# Minibinder mutations against an Oxalobacteraceae LprI-like protein

The target is a lysozyme inhibitor LprI-like N-terminal domain-containing protein from Oxalobacteraceae.

Target sequence: MKMPHVLAGLLLVISGAAAAQDQALLQEALKDCDKNQLTMNVCASHRYTAADQILNQQYKKLMAQQDATGKQRLRDAQRAWIGFRDKDCLANTGLREESGSIWPLLHFSCLERHTVQRSEDLKVQACGMEGCAR

Starting binder sequence: QQQQQQNQLTQQTIQLLTIAIFRFEQNAEEYPPKQIDEALKEVRRRQRFVQRELAAAEQRGDVIAEYQARQLKAALDRLENVLNELEKRKQ

Co-folded model of the target and the binder:
Amino acid sequence: MKMPHVLAGLLLVISGAAAAQDQALLQEALKDCDKNQLTMNVCASHRYTAADQILNQQYKKLMAQQDATGKQRLRDAQRAWIGFRDKDCLANTGLREESGSIWPLLHFSCLERHTVQRSEDLKVQACGMEGCAR
Amino acid sequence: QQQQQQNQLTQQTIQLLTIAIFRFEQNAEEYPPKQIDEALKEVRRRQRFVQRELAAAEQRGDVIAEYQARQLKAALDRLENVLNELEKRKQ
């Protein structure tokens, strides 16, 4: 299995100065998310990224509890859920080209809302009938 | 541990690509045509690589890797669209 070379990301496409610029933009937006449309968009994408990380952790936890049949069912369920979330957000917020500068805020907020809910659902499933012990 | 760290680094890459898209959209006039051309070439090279990684993740049933590859592809496609629009303006 090969590690993805895309970890170098966009920085290899442009320059190292651009990477520092993008990291600085993120850090400045986090200081005041409501300042303008750009900072709202950046902060929404950041909130979605954080929610996605939590979801991945919850998915791995539940997966580790499953036997082979349960693992396959959970993979299928998660794949279907990803498809549903993406289509639901498309229906609710349209495409970037169909909207103005507010689109990333709406899009990433929709993705975040679904992702937070899915994480909670998986957390409950990992607890079983006895409820969460931890 | 290795896989968890790899997944987190991939998520950070997707986040930085998203921020770069916002930067290009906001600062369209700051980029010389040659820089746009070079960025497009690299984006297209990365799209091909990510497409191969998506196929590999699907083959092994790795749902997290699969959807992360799809997110990377979507981010690269969005960046390509922005760069194509900037290229049209320089014409």

All structures and outcomes here are computed rather than measured, so real binding may differ.

## F22L/E66K

F22L/E66K is a poorer predicted binder than its parent, the best design so far, which here is the starting sequence. In binder helix 1, F22 rests against target L38, N41, V42 and P104, and the smaller leucine no longer reaches L38. In helix 3, E66K removes a salt bridge to target R79. The binder also shifts position. Either loss could matter, and neither mutation is kept.

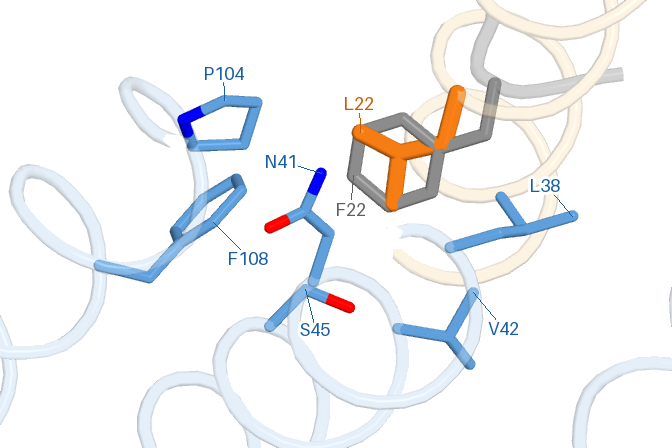
F22L near target L38, N41, V42 and P104, with the old side chain gray, the new one orange and target residues blue. Throughout, dashed lines are the polar contacts of just the one model drawn; the description keeps to bonds found in a majority of the models.

## R23M/F24Y

This pair of helix 1 mutations is computed to be unfavorable. Binder R23 lies against target Q21 and forms a salt bridge with D22, whereas the uncharged methionine only grazes target L38 as the binder moves. F24 has just a faint contact with target I14, and tyrosine has no stable one. The lost charge pair is the likelier cause, and the parent stays.

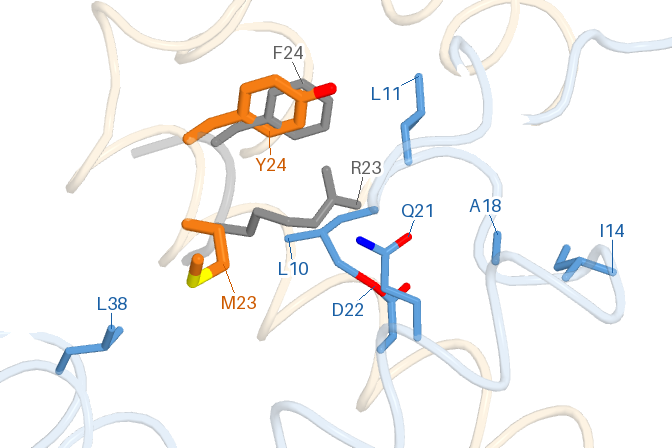
R23M and F24Y with target I14, Q21, D22 and L38.

## L9Y/N81Y

The design with L9Y/N81Y is a poorer predicted binder. Tyrosine at position 9 in helix 1 brushes target M3, where leucine has no lasting contact, and Y81 in helix 3 packs against target E97 more fully than asparagine does. However, binder F22 loses target N41, V42 and P104. These small gains apparently do not make up for loosening the F22 site, and both tyrosines are dropped.

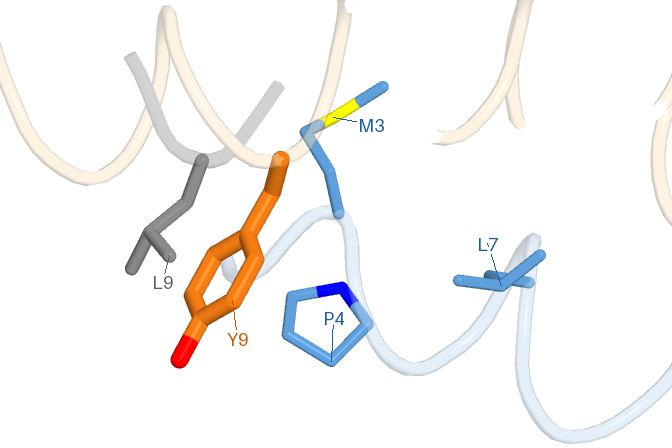
L9Y beside target M3, P4 and L7.

## E25Q/L79W

E25Q/L79W is predicted to be harmful. Neutralizing E25 in helix 1 reduces its salt bridge with target R96 to a hydrogen bond. In helix 3, L79 touches target L10, while the bulkier tryptophan meets I14 and leaves L10 to binder L76. Since the hydrophobic contacts are mostly rearranged, the missing charge may be the greater cost. The parent is retained.

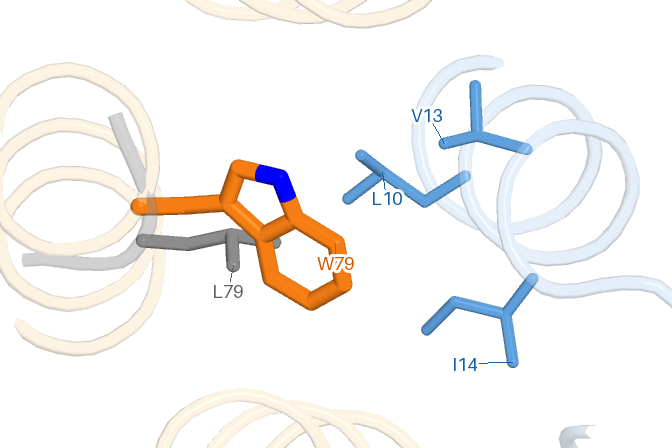
L79W with target L10, V13 and I14.

## L9Y/R23Y

Combining L9Y with R23Y gives a poorer predicted binder. Position 9 holds no stable contact with either side chain. Y23 gives up the salt bridge to target D22 and lies against V6 and L38 in a displaced pose. Some new contacts form, but binder Q15 loses its hydrogen bond to target H46, and I19 leaves target D22 and L25. Both designs that replace R23 move the binder, suggesting that its charge helps position helix 1. Neither mutation is adopted.

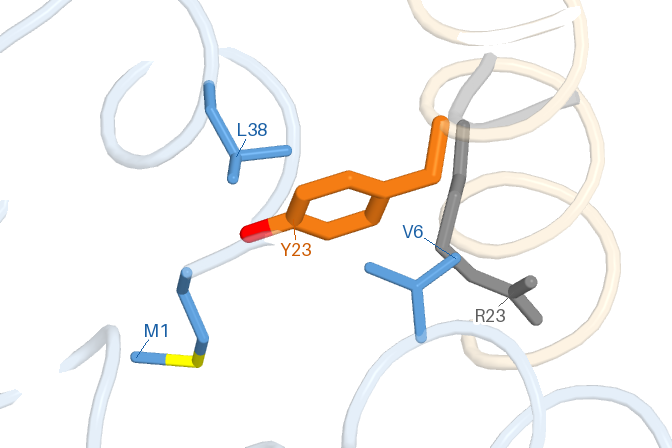
R23Y near target M1, V6 and L38, with the old binder superimposed on the new pose.

## L16N/V63Q

L16N/V63Q is computed to be strongly unfavorable and is discarded. In the parent, L16 in helix 1 contacts target D22, and V63 in helix 3 sits against target R75 and Q78. Long polar side chains like those two have hydrocarbon stems that can cradle a valine. With both binder positions made polar, the complex cannot be modelled reliably, so the loss cannot be traced to a specific contact.

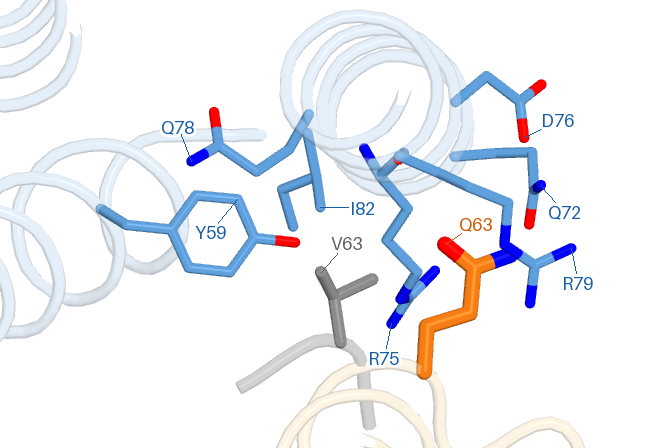
V63Q among target Y59, R75, Q78, R79 and I82.

## F49A/E66K

This design, F49A/E66K, is a much poorer predicted binder. F49 in helix 2 covers target V6, which alanine can hardly reach. K66 puts a positive charge close to target R79, replacing an attraction with a likely repulsion. Lost hydrophobic packing and mismatched charge may both contribute, and the parent is unchanged.

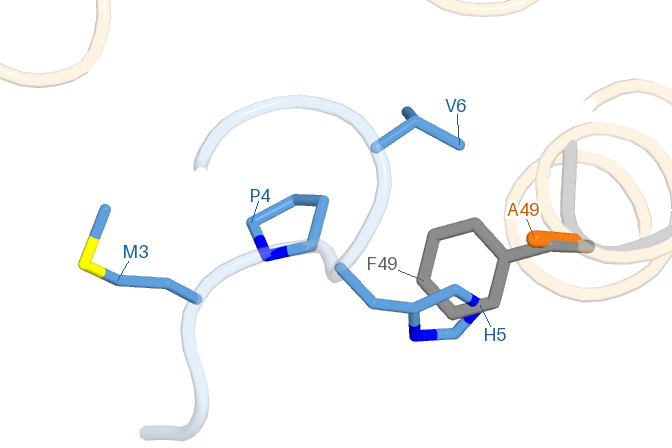
F49A next to target M3, P4, H5 and V6.

## Q4E/L16V

The helix 1 mutations Q4E/L16V are predicted to be harmful. Glutamate at position 4 only skims target Q57 and K60, making no salt bridge with the lysine. The shorter V16 nearly loses the contact that leucine makes with target D22, while binder F22 gains target S45. These modest changes do not clearly explain the result. The starting sequence remains the parent.

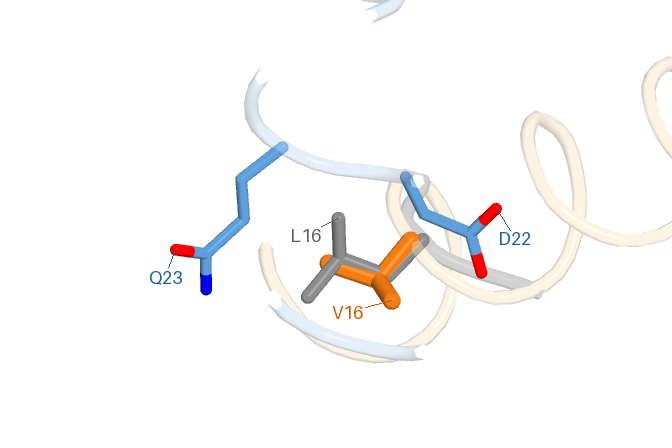
L16V facing target D22 and Q23.

## Q15L/L16Q

Q15L/L16Q, also in helix 1, is a better predicted binder. Q15 hydrogen-bonds to target H46 and touches T49. Leucine gives up that bond but lies across target S45, H46 and T49, showing that polar residues can offer a surface for nonpolar packing. Q16 makes no lasting contact, so the L16 contact with target D22 seems dispensable, and binder I19 also lets go of target V42.

The broader packing of L15 is a plausible source of the gain, although it is not tested alone. This design becomes the parent.

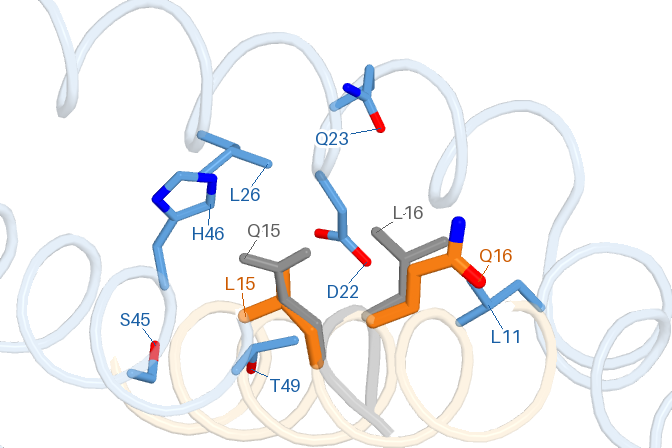
Q15L and L16Q with target D22, Q23, S45, H46 and T49.

## Q26N/R46L

Adding Q26N/R46L is computed to be favorable. Position 26 in helix 1 keeps its contact with target L38. In helix 2, R46 packs against target V6 and L7 and hydrogen-bonds to the V6 backbone, whereas leucine settles against G9. Binder F49 gains target H5, and N81 gains a hydrogen bond to target E97.

Glycine leaves room for close approach, and leucine may suit this largely nonpolar target helix better than a charged side chain. Both mutations are carried into the new parent.

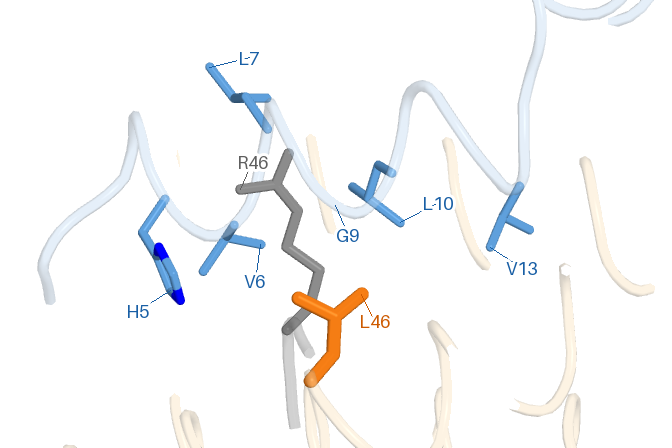
R46L along target V6, L7, G9 and L10.

## T18I/F24S

With T18I/F24S in helix 1, the design is a poorer predicted binder. Isoleucine touches target F108 just as threonine does, and position 24 has no stable target contact before or after. Farther away, binder Q6 gains target M1 and V43 gains target V13, but helix 3 loses the R78 contact with target W103 and the N81 bond to target E97. The effect may be indirect, and the pair is not kept.

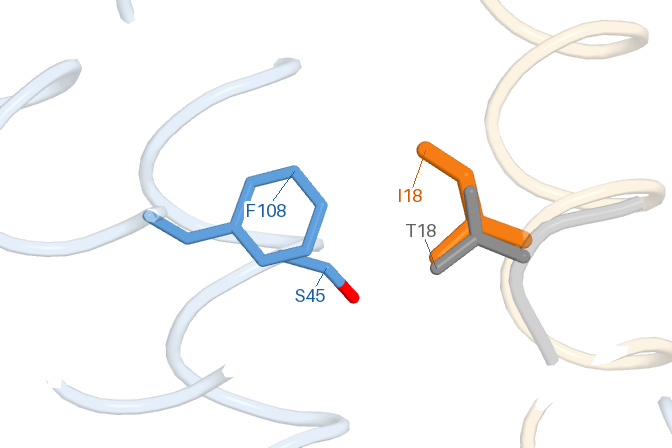
T18I beside target S45 and F108.

## Q6E/E66R

Q6E/E66R is predicted to be very harmful. In the parent, Q6 in helix 1 hydrogen-bonds to the backbone of target M1 and touches M3, while E66 pairs with target R79. The mutant has no reliable bound arrangement. Glutamate lacks the amide that can donate a hydrogen bond, and R66 would face another arginine. Every design with a positive residue at 66 fares worse, though always alongside another mutation. The parent stays.

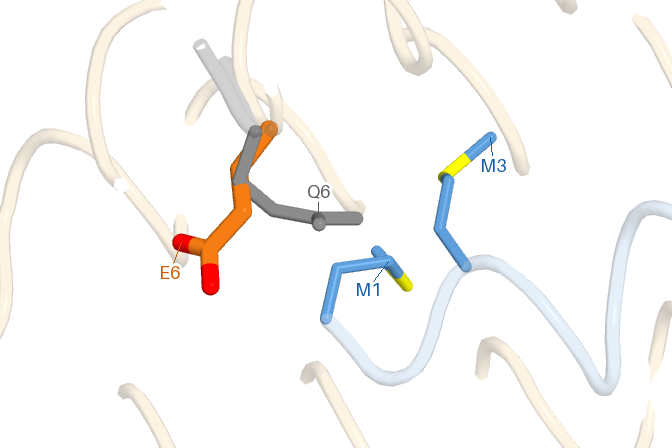
Q6E near target M1 and M3, with the variant superimposed on the parent's pose.

## A20V/V63N

The A20V/V63N design is a far poorer predicted binder and is set aside. A20 in helix 1 fits against target I14, and V63 contacts target R75, Q78 and R79. No trustworthy complex emerges for the mutant. The result resembles that of L16N/V63Q, hinting that position 63 should stay nonpolar, but crowding by the branched V20 could also contribute.

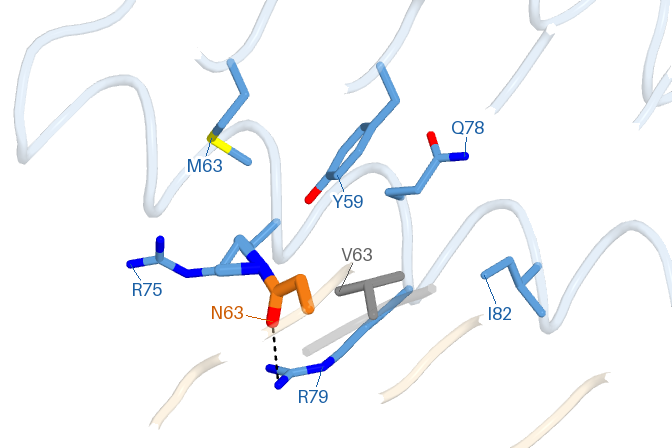
V63N among target Y59, R75, Q78, R79 and I82.

## Q4P/A20W

Q4P/A20W is computed to be unfavorable. Proline removes the faint contacts of binder Q4 with target Q57 and K60. W20 extends alanine's contact with target I14 to L7, L10 and L11, and binder Q11, T13 and Q16 also gain contacts. Yet binder L15 comes away from target S45, H46 and T49. The large ring seems to buy local packing at the expense of another part of helix 1, so the parent is retained.

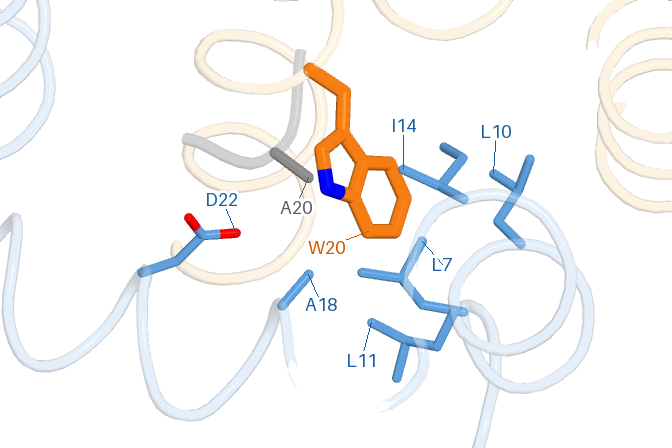
A20W against target L7, L10, L11 and I14.

## Q3Y/A20L

Introducing Q3Y/A20L in helix 1 yields a much poorer predicted binder. Y3 packs against target K60, which glutamine only brushes, and L20 reaches target L10 as well as I14. The binder shifts and makes some new contacts, but L15 loses target S45 and H46, and Q11 loses target Q53. All three larger residues tried at position 20 occur in poorer designs, suggesting that helix 1 needs a small one there to seat properly. Neither mutation is kept.

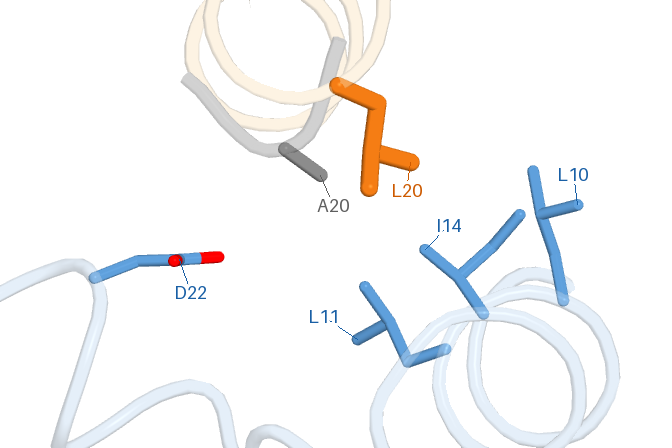
A20L with target L10, L11, I14 and D22.

## F22V/L46F

F22V/L46F is predicted to be severely harmful. V22 keeps target N41 and V42 but cannot span to L38 and P104. The larger F46 contacts target V6 and L10 instead of G9. The binder moves, forming new contacts that include a salt bridge from E58 to target R79, while L15, A20 and R23 lose target S45, I14 and Q21, respectively. Shrinking one contact residue and enlarging another probably spoils the fit, and the parent stands.

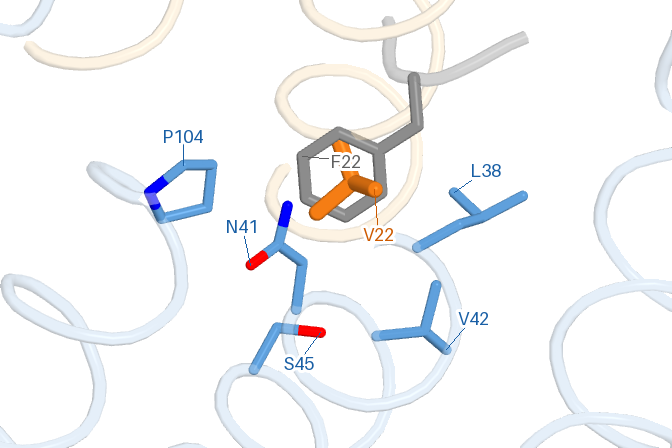
F22V near target L38, N41, V42 and P104.

## L9Q/Y67D

L9Q/Y67D is a better predicted binder. L9 now touches target M3, a contact that glutamine gives up. In helix 3, Y67 hydrogen-bonds to target Y48 and R85 and packs against I82 and R85. Aspartate keeps the I82 contact and forms a salt bridge with R85, though it also sits near the negative target D52. The new charge pair may outweigh that repulsion and the lost tyrosine contacts, but a contribution from L9Q cannot be excluded. Both mutations are kept.

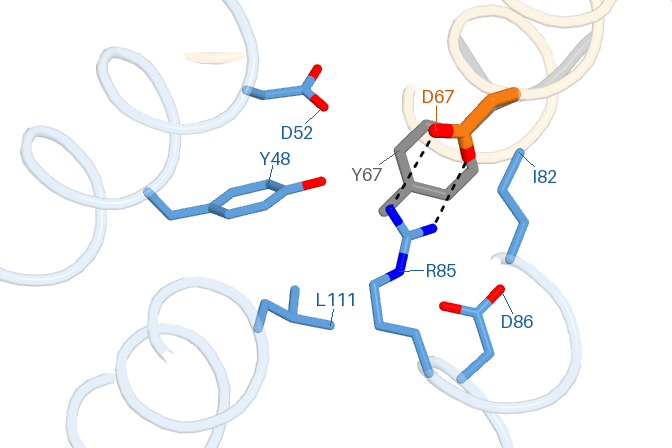
Y67D with target Y48, D52, I82 and R85.

## The final design

The best design carries L9Q/Q15L/L16Q/Q26N/R46L/Y67D. It is a far better predicted binder than the starting sequence, and its interface is modelled with confidence.

Final binder sequence: QQQQQQNQQTQQTILQLTIAIFRFENNAEEYPPKQIDEALKEVRRLQRFVQRELAAAEQRGDVIAEDQARQLKAALDRLENVLNELEKRKQ

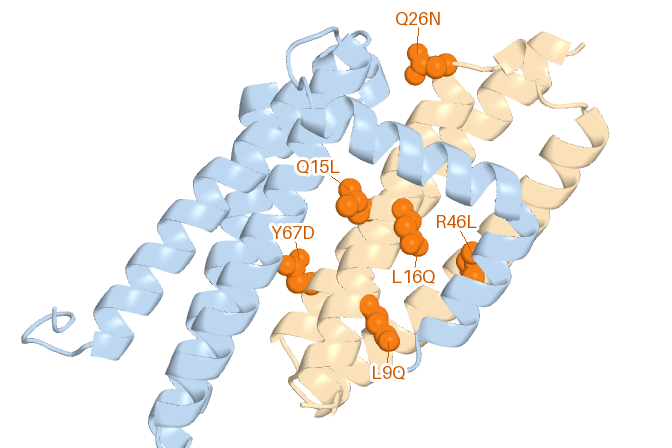
The whole final complex, with the target pale blue, the binder pale orange and side chains that differ from the start as orange spheres.

## What the predictions favor for this target

Because mutations come in pairs, preferences at single positions are inferences. On binder helix 1, the predictions favor leucine at 15 across target S45, H46 and T49, a small alanine at 20 against target I14, and a phenylalanine at 22 that spans target L38, N41, V42 and P104. Positions 9 and 16 tolerate glutamine.

On helix 2, they favor leucine at 46 against target G9 and an aromatic at 49 over target H5 and V6. On helix 3, nonpolar V63 sits against target R75, Q78 and R79, while the unchanged I64 packs against target N56, Y59 and K60.

Complementary charges accompany this packing. Binder R23 pairs with target D22, binder E25 and E85 with target R96, binder E66 with target R79, and binder D67 with target R85.

The predictions argue against a positive charge at 66, neutral residues at 23 or 25, polar amides at 63, larger side chains at 20, and smaller ones at 22 or 49. Extra bulk appears to be a poor trade when its new contacts pull L15 or F22 away from the target.